Substitutions in a minibinder against ribosomal protein uL10

The target was the bacterial large ribosomal subunit protein uL10.

Target sequence: MALTKVKKKEIIDEVTKLLEESKLTVIAKYEGTPVKAMQELRRTGKESQTSLKVIKNRLVIKAITSSNKLKDINVDDLTGMLLYGFNPVDEVAPAKVIADFAKKQKTLVFVGAISEDGKLMTADEVKALASLPGKNELIAQILHTLNSPLNNSMSGLRGDLHGMLKGLEKAKAN

Starting minibinder sequence: GHHHHEKKKIAAGRIARLLRAASPKLAKQLRRALRKIGKEYKKGPVKAVRLQFKILKQFPKKDKKLFKKIIQLFFIYLQ

The predicted pose of the binder on its target:
């Protein structure tokens, strides 16, 4: 496909905006993934506000290198047939969408991700991220569990976990 | 729901058992790591995962398997 300079600039501007506005941008190899599978993946991603796009790597690299926020990202691994998943609201959803789909479509393989702070995540980090619960529920659970009044003062034997469990049980009983 | 509370109790019990079986020094290191990762999770899951991988590198090879298992259970507990 031959793109005009005007069309290339439009794509670069759009990708720059997507990268800068996303909480997470997941990057995966999709070579060998059937068109029908790609269509299903895009449909599933839409349900969690994940925009899944195939974009020429040179245009993504140009968007990255021209962004003050992103320009220090190592782009050497942006090679091959890549799929990009953008999500402006959730750090976990784009990783989950792709990880769940990859269970049945083995041709879909993580390369990494770009986080909101403009830094790379490795494929292994993205896989770990995909196994986590949603943002809002997890934050509330962590604050409740770790701020248990018995957490540190009940130490002597595995007191940190004991305090977390007692705090949870106290909230349930009240 | 109800199934979430059951999974949390099972995960917490398994973590406690694994910490009891570890040496006192290793158990102390593991508990410290859990506190740091849990506190970091307040900033977001990406930052917690990055800290998890940084801490994993600090453990001797013989202890990495136990660390990974305990962290997996910890994230179930936090759900």
């Amino acid at each position: 496909m031959a793109l005009t300079k005007v069309k290339k600039k439009e794509i670069i501007d759009e990708v720059t905006k997507l990268l800068e506005e996303s909480k997470l941008t997941v990057i995966a190899k999709y070579e060998g993934t059937p068109v029908k599978a790609m269509q299903e993946l895009r449909r599933t991603g839409k349900e969690s506000q994940t925009s899944l796009k195939v974009i020429k790597n040179r245009l993504v690299i140009k968007a990255i290198t021209s962004s003050n926020k992103l320009k220090d990202i190592n782009v050497d691994d942006l090679t091959g047939m890549l799929l990009y998943g953008f999500n402006p609201v959730d750090e976990v959803a784009p990783a989950k969408v792709i990880a769940d789909f990859a269970k049945k479509q083995k041709t879909l393989v993580f390369v990494g991700a770009i986080s909101e702070d403009g830094k790379l995540m490795t494929a292994d980090e993205v896989k770990a991220l995909a196994s986590l619960p949603g943002k809002n529920e997890l934050i509330a659970q962590i604050l409740h569990t770790l701020n248990s009044p018995l957490n540190n003062s009940m130490s002597g034997l595995r007191g940190d976990l004991h305090g977390m469990l007692k705090g949870l049980e106290k909230a349930k009983a009240n | 729901g109800h199934h979430h509370h059951e999974k949390k109790k099972i995960a917490a019990g398994r973590i406690a058992r694994l910490l009891r079986a570890a040496s006192p020094k290793l158990a102390k290191q593991l508990r410290r790591a859990l506190r740091k990762i849990g506190k970091e999770y307040k900033k977001g899951p990406v930052k917690a995962v990055r800290l998890q991988f940084k801490i994993l590198k600090q453990f001797p090879k013989k202890d990495k398997k136990l660390f990974k298992k305990i962290i997996q259970l910890f994230f179930i507990y936090l759900q």

Nothing here was measured at the bench; every structure and every effect on binding came from a prediction model.

The first mutant changed valine 49 to isoleucine in the binder's third helix, and was classed as neutral for predicted affinity. Val49 lay against the target's Glu125, Ala128 and Leu129. Isoleucine, one carbon larger, kept those neighbours and also reached Leu132 as the binder shifted. The site seemed to accept either branched hydrophobic residue, and the starting design stayed in place.

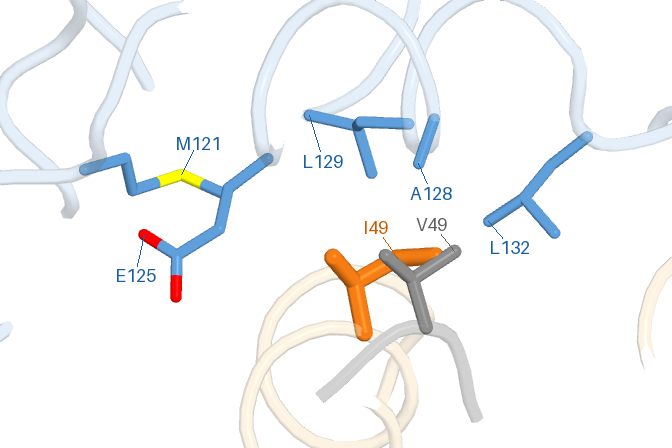
Valine 49 to isoleucine near the target's Glu125, Ala128, Leu129 and Leu132, with the old side chain in gray, the new one in orange and target residues in blue. Only one of the repeated predictions is pictured each time, with dashes for its possible hydrogen bonds; a bond that most other predictions lack is treated as absent in the text.

When arginine 31 was changed to methionine in the second helix, predicted recognition of the target deteriorated. Arg31 had only grazed the target's Asp160, whereas methionine settled against Leu161 and Met164 in a shifted complex. Those looked like suitable hydrophobic partners, so the new contacts did not explain the loss. The substitution was dropped.

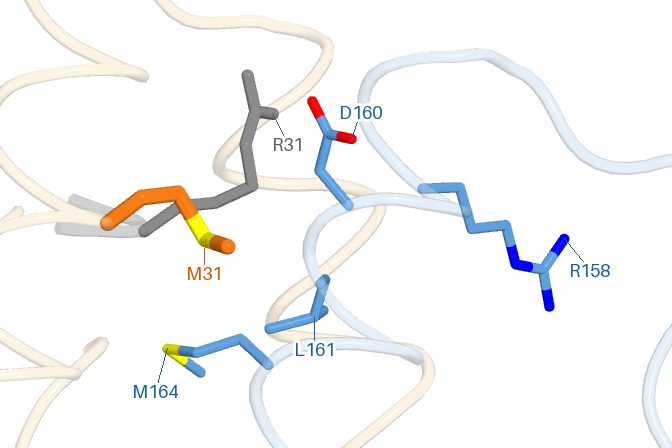
Arginine 31 to methionine, with the target's Asp160, Leu161 and Met164.

The model estimated that changing arginine 50 to lysine, in the third helix, diminished binding. Arg50 formed a salt bridge with the target's Asp117, hydrogen bonded to Ser115 and the backbone of Lys119, and rested against Lys119. Lysine kept the charge but only brushed these residues. Its single amino group probably could not replace arginine's broad guanidinium, which can donate hydrogen bonds in several directions at once. Arginine stayed.

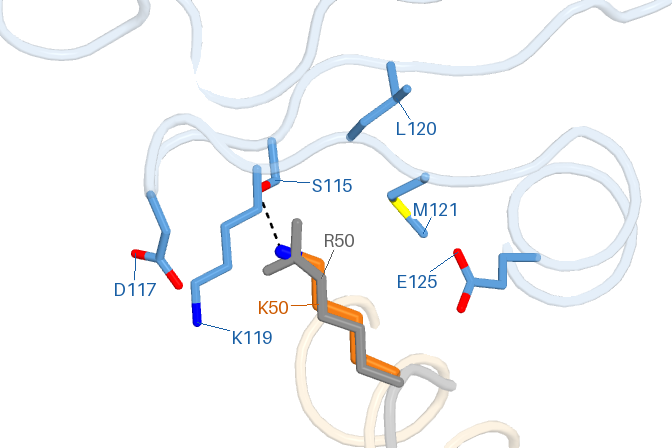
Arginine 50 to lysine, with the target's Ser115, Asp117, Lys119 and Glu125.

The alanine 16 to threonine mutant was set against the best design so far, still the starting one, and its predicted binding was indistinguishable. Ala16, in the first helix, lightly touched the target's Arg158 and Leu161. The binder moved, and threonine found no lasting partner. Such faint contacts apparently mattered little, and the change was not kept.

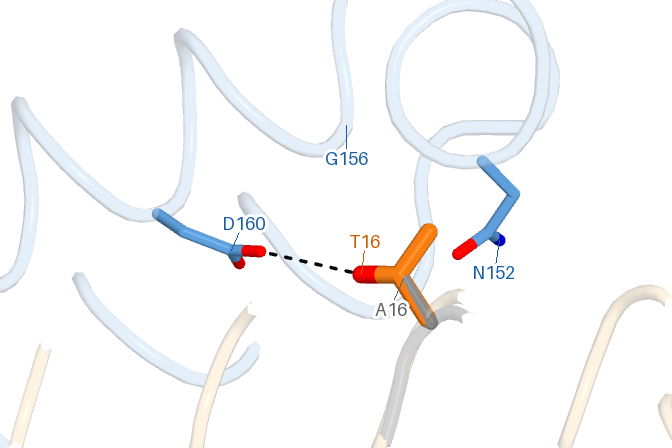
Alanine 16 to threonine near the target's Asn152, Gly156 and Asp160, with the old binder laid onto the new pose.

The valine 46 to threonine mutant was predicted to bind less avidly than the best design so far. Val46, in the third helix, nestled against the target's Glu91, Met121 and Leu129 while its backbone hydrogen bonded to Glu91. Threonine has nearly the same shape, with a hydroxyl replacing a methyl. It kept the backbone bond and the Met121 contact and added a hydrogen bond to Glu91, but lost Leu129. The polar gain probably did not repay the lost hydrophobic packing, and valine was retained.

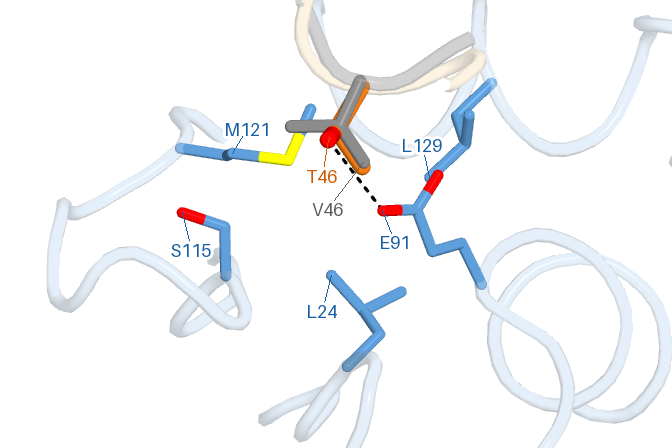
Valine 46 to threonine, with the target's Glu91, Met121 and Leu129.

Tyrosine 77 to methionine, in the fourth helix, was classed as affinity-neutral by the model. Tyr77 leaned on the target's Met164 and Leu165. In the shifted complex, methionine met Leu161 instead, and its backbone hydrogen bonded to Thr145. The binder's Tyr41 also gained a hydrogen bond to the target's Pro133 backbone, and its Pro45 reached Leu132. One set of contacts seemed to have been traded for an equivalent one, and the mutant was set aside.

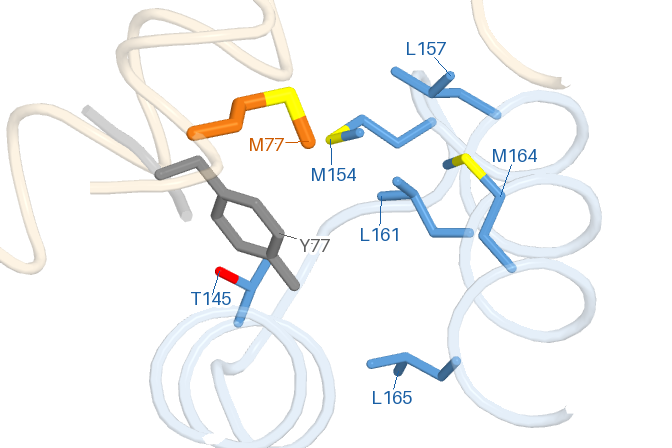
Tyrosine 77 to methionine, with the target's Thr145, Leu161, Met164 and Leu165.

With leucine 51 changed to alanine in the third helix, predicted recognition improved. Neither residue kept a regular contact with the target, so direct contacts could not account for the gain. The binder did shift, and a smaller side chain next to Arg50 may have let its helices settle differently. This mutant became the best design so far, and Ala51 was carried forward.

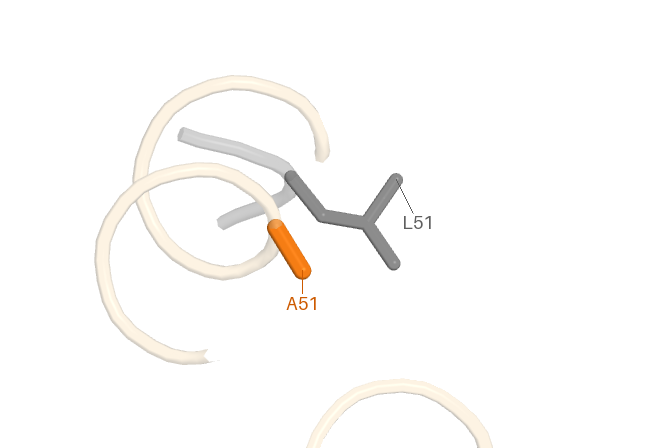
Leucine 51 to alanine, with no target residue close enough to be drawn.

On that new background, the model estimated that arginine 35 to leucine weakened binding. Arg35, in the second helix, had no consistent target partner, and leucine only skimmed the target's Leu157 as the binder moved. The contacts offered little explanation. As at position 31, exchanging an arginine on this helix for a hydrophobic residue had not paid, and the substitution was discarded.

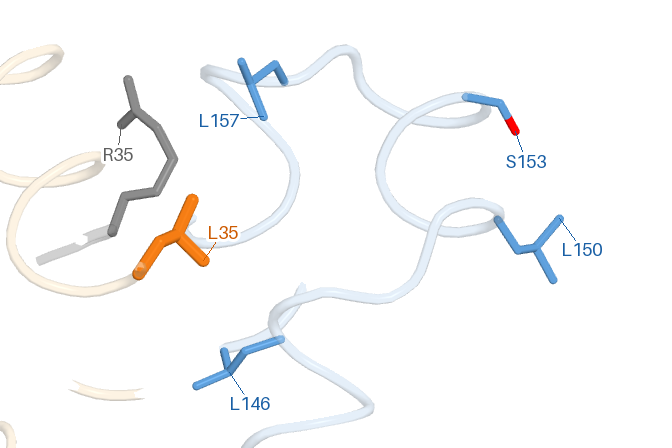
Arginine 35 to leucine, with the target's Leu150, Ser153 and Leu157.

The phenylalanine 53 to proline mutant was compared with the best design so far, and its predicted binding was far inferior. The ring of Phe53, in the third helix, lay across the target's Asp124, Glu125 and Ala128. With proline, the model could not place the binder reliably. Proline removed that broad surface and also lacks the backbone hydrogen donor a helix needs, so both packing and helix shape may have suffered. Phenylalanine stayed.

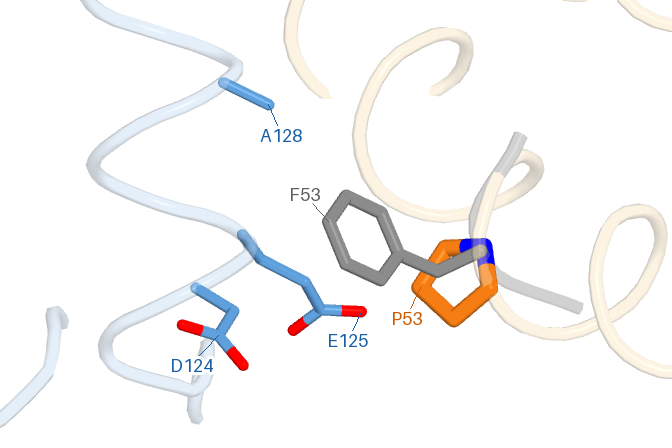
Phenylalanine 53 to proline, laid onto the earlier design's pose beside the target's Asp124, Glu125 and Ala128.

The arginine 20 to lysine mutant was expected to bind about as well as the best design so far. Arg20, in the first helix, had touched the target's Arg158 in the starting design but by now had no stable partner. Lysine came to rest against Met154 in a shifted complex. With no hydrogen bond network to the target at stake, either basic residue seemed adequate, and the change was not adopted.

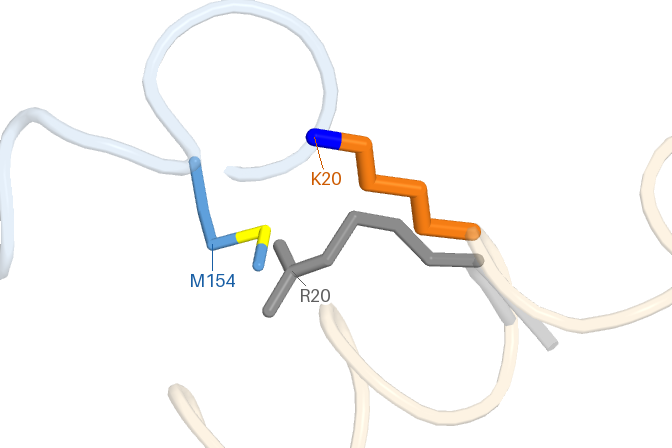
Arginine 20 to lysine beside the target's Met154, with the old binder laid onto the new pose.

Arginine 50 to lysine, now made alongside Ala51, was classed as reducing predicted affinity. This time lysine gave up Ser115, Asp117 and Lys119 for a salt bridge with the target's Glu125 and a hydrogen bond to the Leu120 backbone. In the accompanying shift, the binder's Lys7 reached the target's Leu138 and Ile142 and its Ile10 reached Ile142, while its Val49 lost Ala128. Lysine had now fallen short on both backgrounds, suggesting that arginine's particular network mattered beyond its charge. Arg50 was kept.

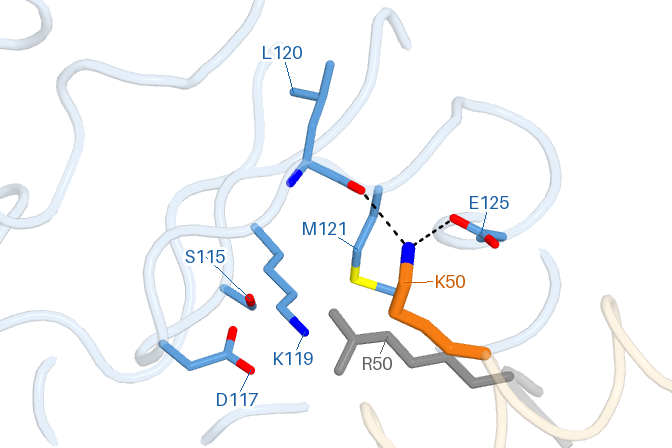
Arginine 50 to lysine, with the target's Ser115, Asp117, Lys119, Leu120 and Glu125.

Once lysine 7 was changed to alanine in the first helix, modelled recognition of the target improved. Lys7 had made no persistent contact, and alanine just grazed the target's Ile139 and Ile142. More happened elsewhere as the binder shifted: its His4 met the target's Lys135, and its Ile76 met Pro133 and Ile142. Removing a long, charged side chain plausibly let the binder sit closer to this hydrophobic stretch. The mutant, carrying Ala7 and Ala51, became the best design so far.

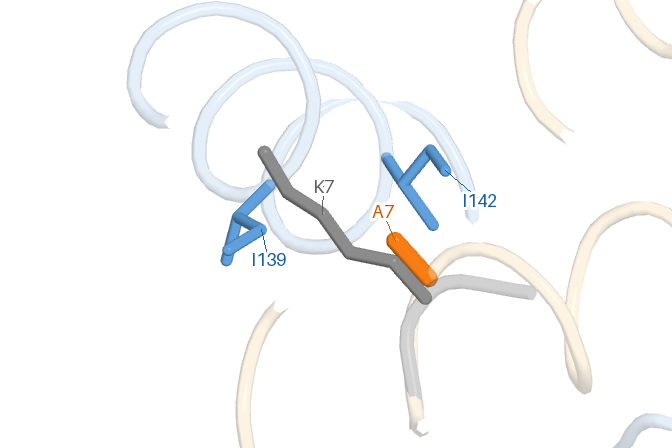
Lysine 7 to alanine near the target's Ile139 and Ile142, with the old binder laid onto the new pose.

The model estimated that glutamate 6 to lysine, one position earlier in the same helix, left binding essentially unchanged. Neither side chain engaged the target in any sustained way, which was probably why even a reversal of charge went unnoticed. The substitution was not carried forward.

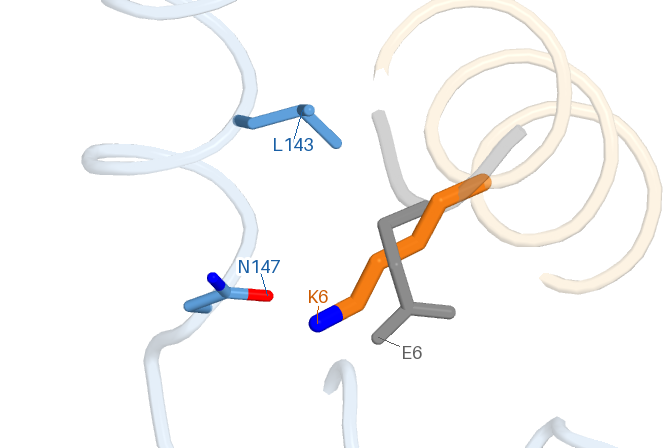
Glutamate 6 to lysine, with the target's Leu143 and Asn147.

Set against the best design so far, the isoleucine 76 to methionine mutant was inferior in predicted binding. Ile76, in the fourth helix, fitted against the target's Pro133, Leu138 and Ile142. Methionine held on to Pro133 and Leu138 but exchanged Ile142 for the polar Gln141 as the binder moved. A compact, branched side chain appeared to suit this hydrophobic patch better than a long, flexible one, and isoleucine remained.

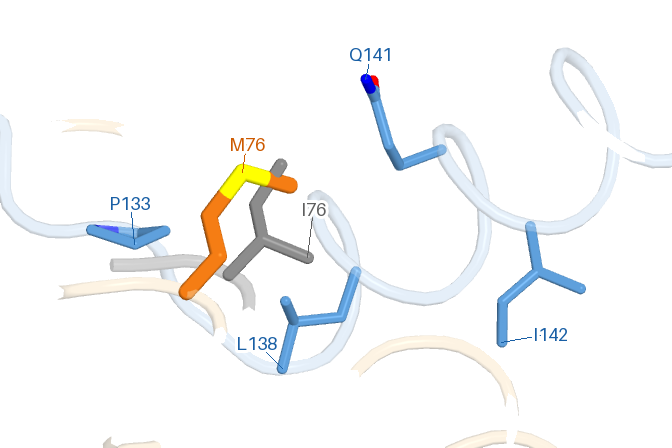
Isoleucine 76 to methionine, with the target's Pro133, Leu138, Gln141 and Ile142.

The phenylalanine 53 to asparagine mutant was predicted to bind far less avidly than the best design so far. Asparagine hydrogen bonded to the backbone of the target's Asp124 and still touched Glu125, but no longer covered Ala128. Elsewhere, the binder's Ala7 gained the target's Leu138 and its His4 lost Lys135. Taken with the proline result, this suggested that the large nonpolar ring itself was important, even between acidic neighbours. The mutant was rejected.

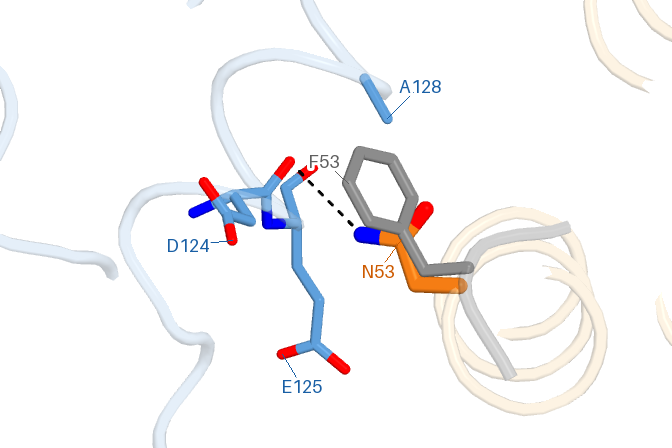
Phenylalanine 53 to asparagine, with the target's Asp124, Glu125 and Ala128.

Lysine 9 to arginine, in the first helix, fell into the neutral class for predicted affinity. Lys9 had no regular target contact. Arginine lay against the target's Arg158, bringing two positive charges close together, and the binder's Arg17 picked up Met154. Added packing and repulsion may have cancelled out, and the change was not kept.

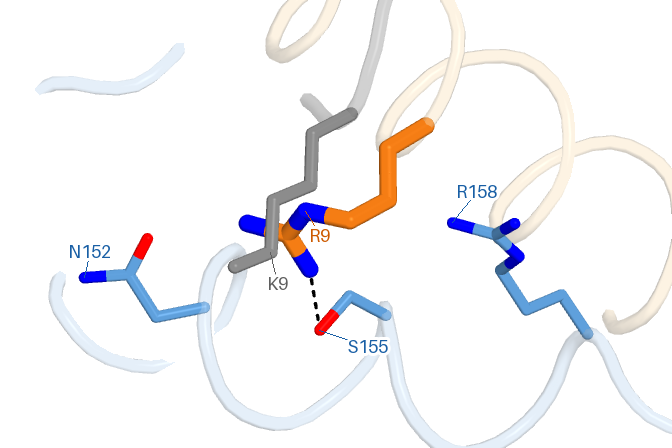
Lysine 9 to arginine, with the target's Asn152, Ser155 and Arg158.

When alanine 27 was changed to methionine in the second helix, predicted recognition deteriorated sharply. Ala27 had not engaged the target, and methionine only brushed the target's Ser153, but the binder adopted a different pose altogether. That faint contact could hardly explain so large a loss; the extra bulk may have disturbed the packing of the binder's own helices. Alanine stayed.

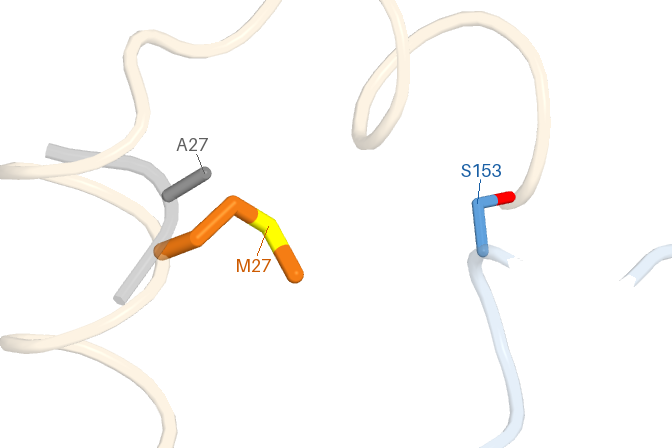
Alanine 27 to methionine near the target's Ser153, with the old binder laid onto the new pose.

The model estimated that tyrosine 77 to isoleucine diminished binding. By this stage Tyr77 had lost its original hold on the target. In a shifted complex, isoleucine reached the target's Leu165 and the binder's Ala12 met Leu161, so the loss was not evident from the contacts. Isoleucine branches close to the backbone and may have suited this helix position less than tyrosine or methionine, although methionine was tried on an earlier background. The substitution was dropped.

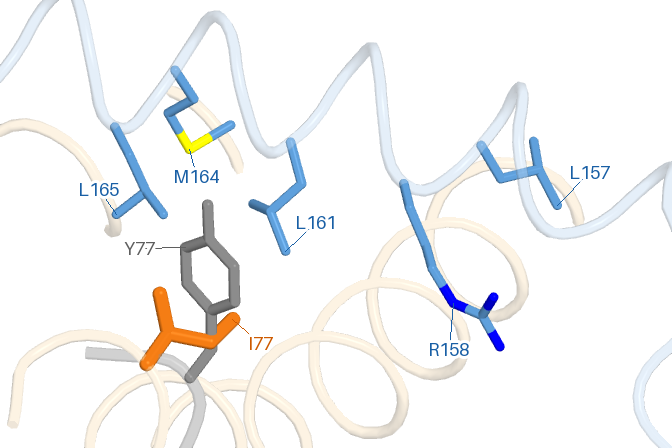
Tyrosine 77 to isoleucine, with the target's Leu161, Met164 and Leu165.

The best design overall combined leucine 51 to alanine with lysine 7 to alanine. It was predicted to bind far better than the starting design, with a confidently modelled interface.

Final minibinder sequence: GHHHHEAKKIAAGRIARLLRAASPKLAKQLRRALRKIGKEYKKGPVKAVRAQFKILKQFPKKDKKLFKKIIQLFFIYLQ

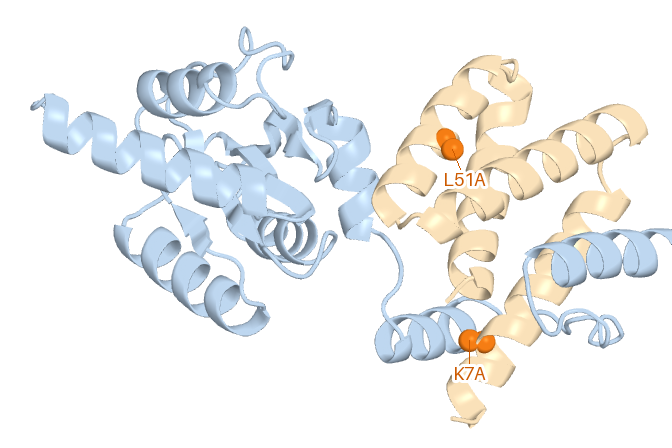
The final complex, with the target in pale blue, the binder in pale orange and the side chains that differ from the start as orange spheres.

The predictions favored a binder anchored by its third helix. That meant a hydrophobic valine at 46 against the target's Met121 and Leu129, valine or isoleucine at 49, an arginine at 50 to engage Ser115, Asp117 and Lys119, and a phenylalanine at 53 across Asp124, Glu125 and Ala128. The binder's Pro45 against the target's Glu91 and Val92, and its Lys47 paired with Asp117, completed this region, though neither was varied.

A second, largely hydrophobic region favored isoleucine at binder position 76 against the target's Pro133, Leu138 and Ile142. Untested supporting contacts came from the binder's Phe75 and Gln79 around the target's Pro133, and from its His3, His4, Ile10, Arg14 and Arg17 along the target from Lys135 to Leu150. Small side chains were preferred at binder positions 7, 27 and 51, even though they hardly touched the target.

The predictions argued against lysine at 50, threonine at 46, proline or asparagine at 53, methionine at 76, and hydrophobic replacements for the binder's Arg31 and Arg35. Reaching for the target's Leu161, Met164 and Leu165 brought no computed gain. Nor was a new hydrogen bond or salt bridge enough when it came at the cost of a side chain that already fitted well.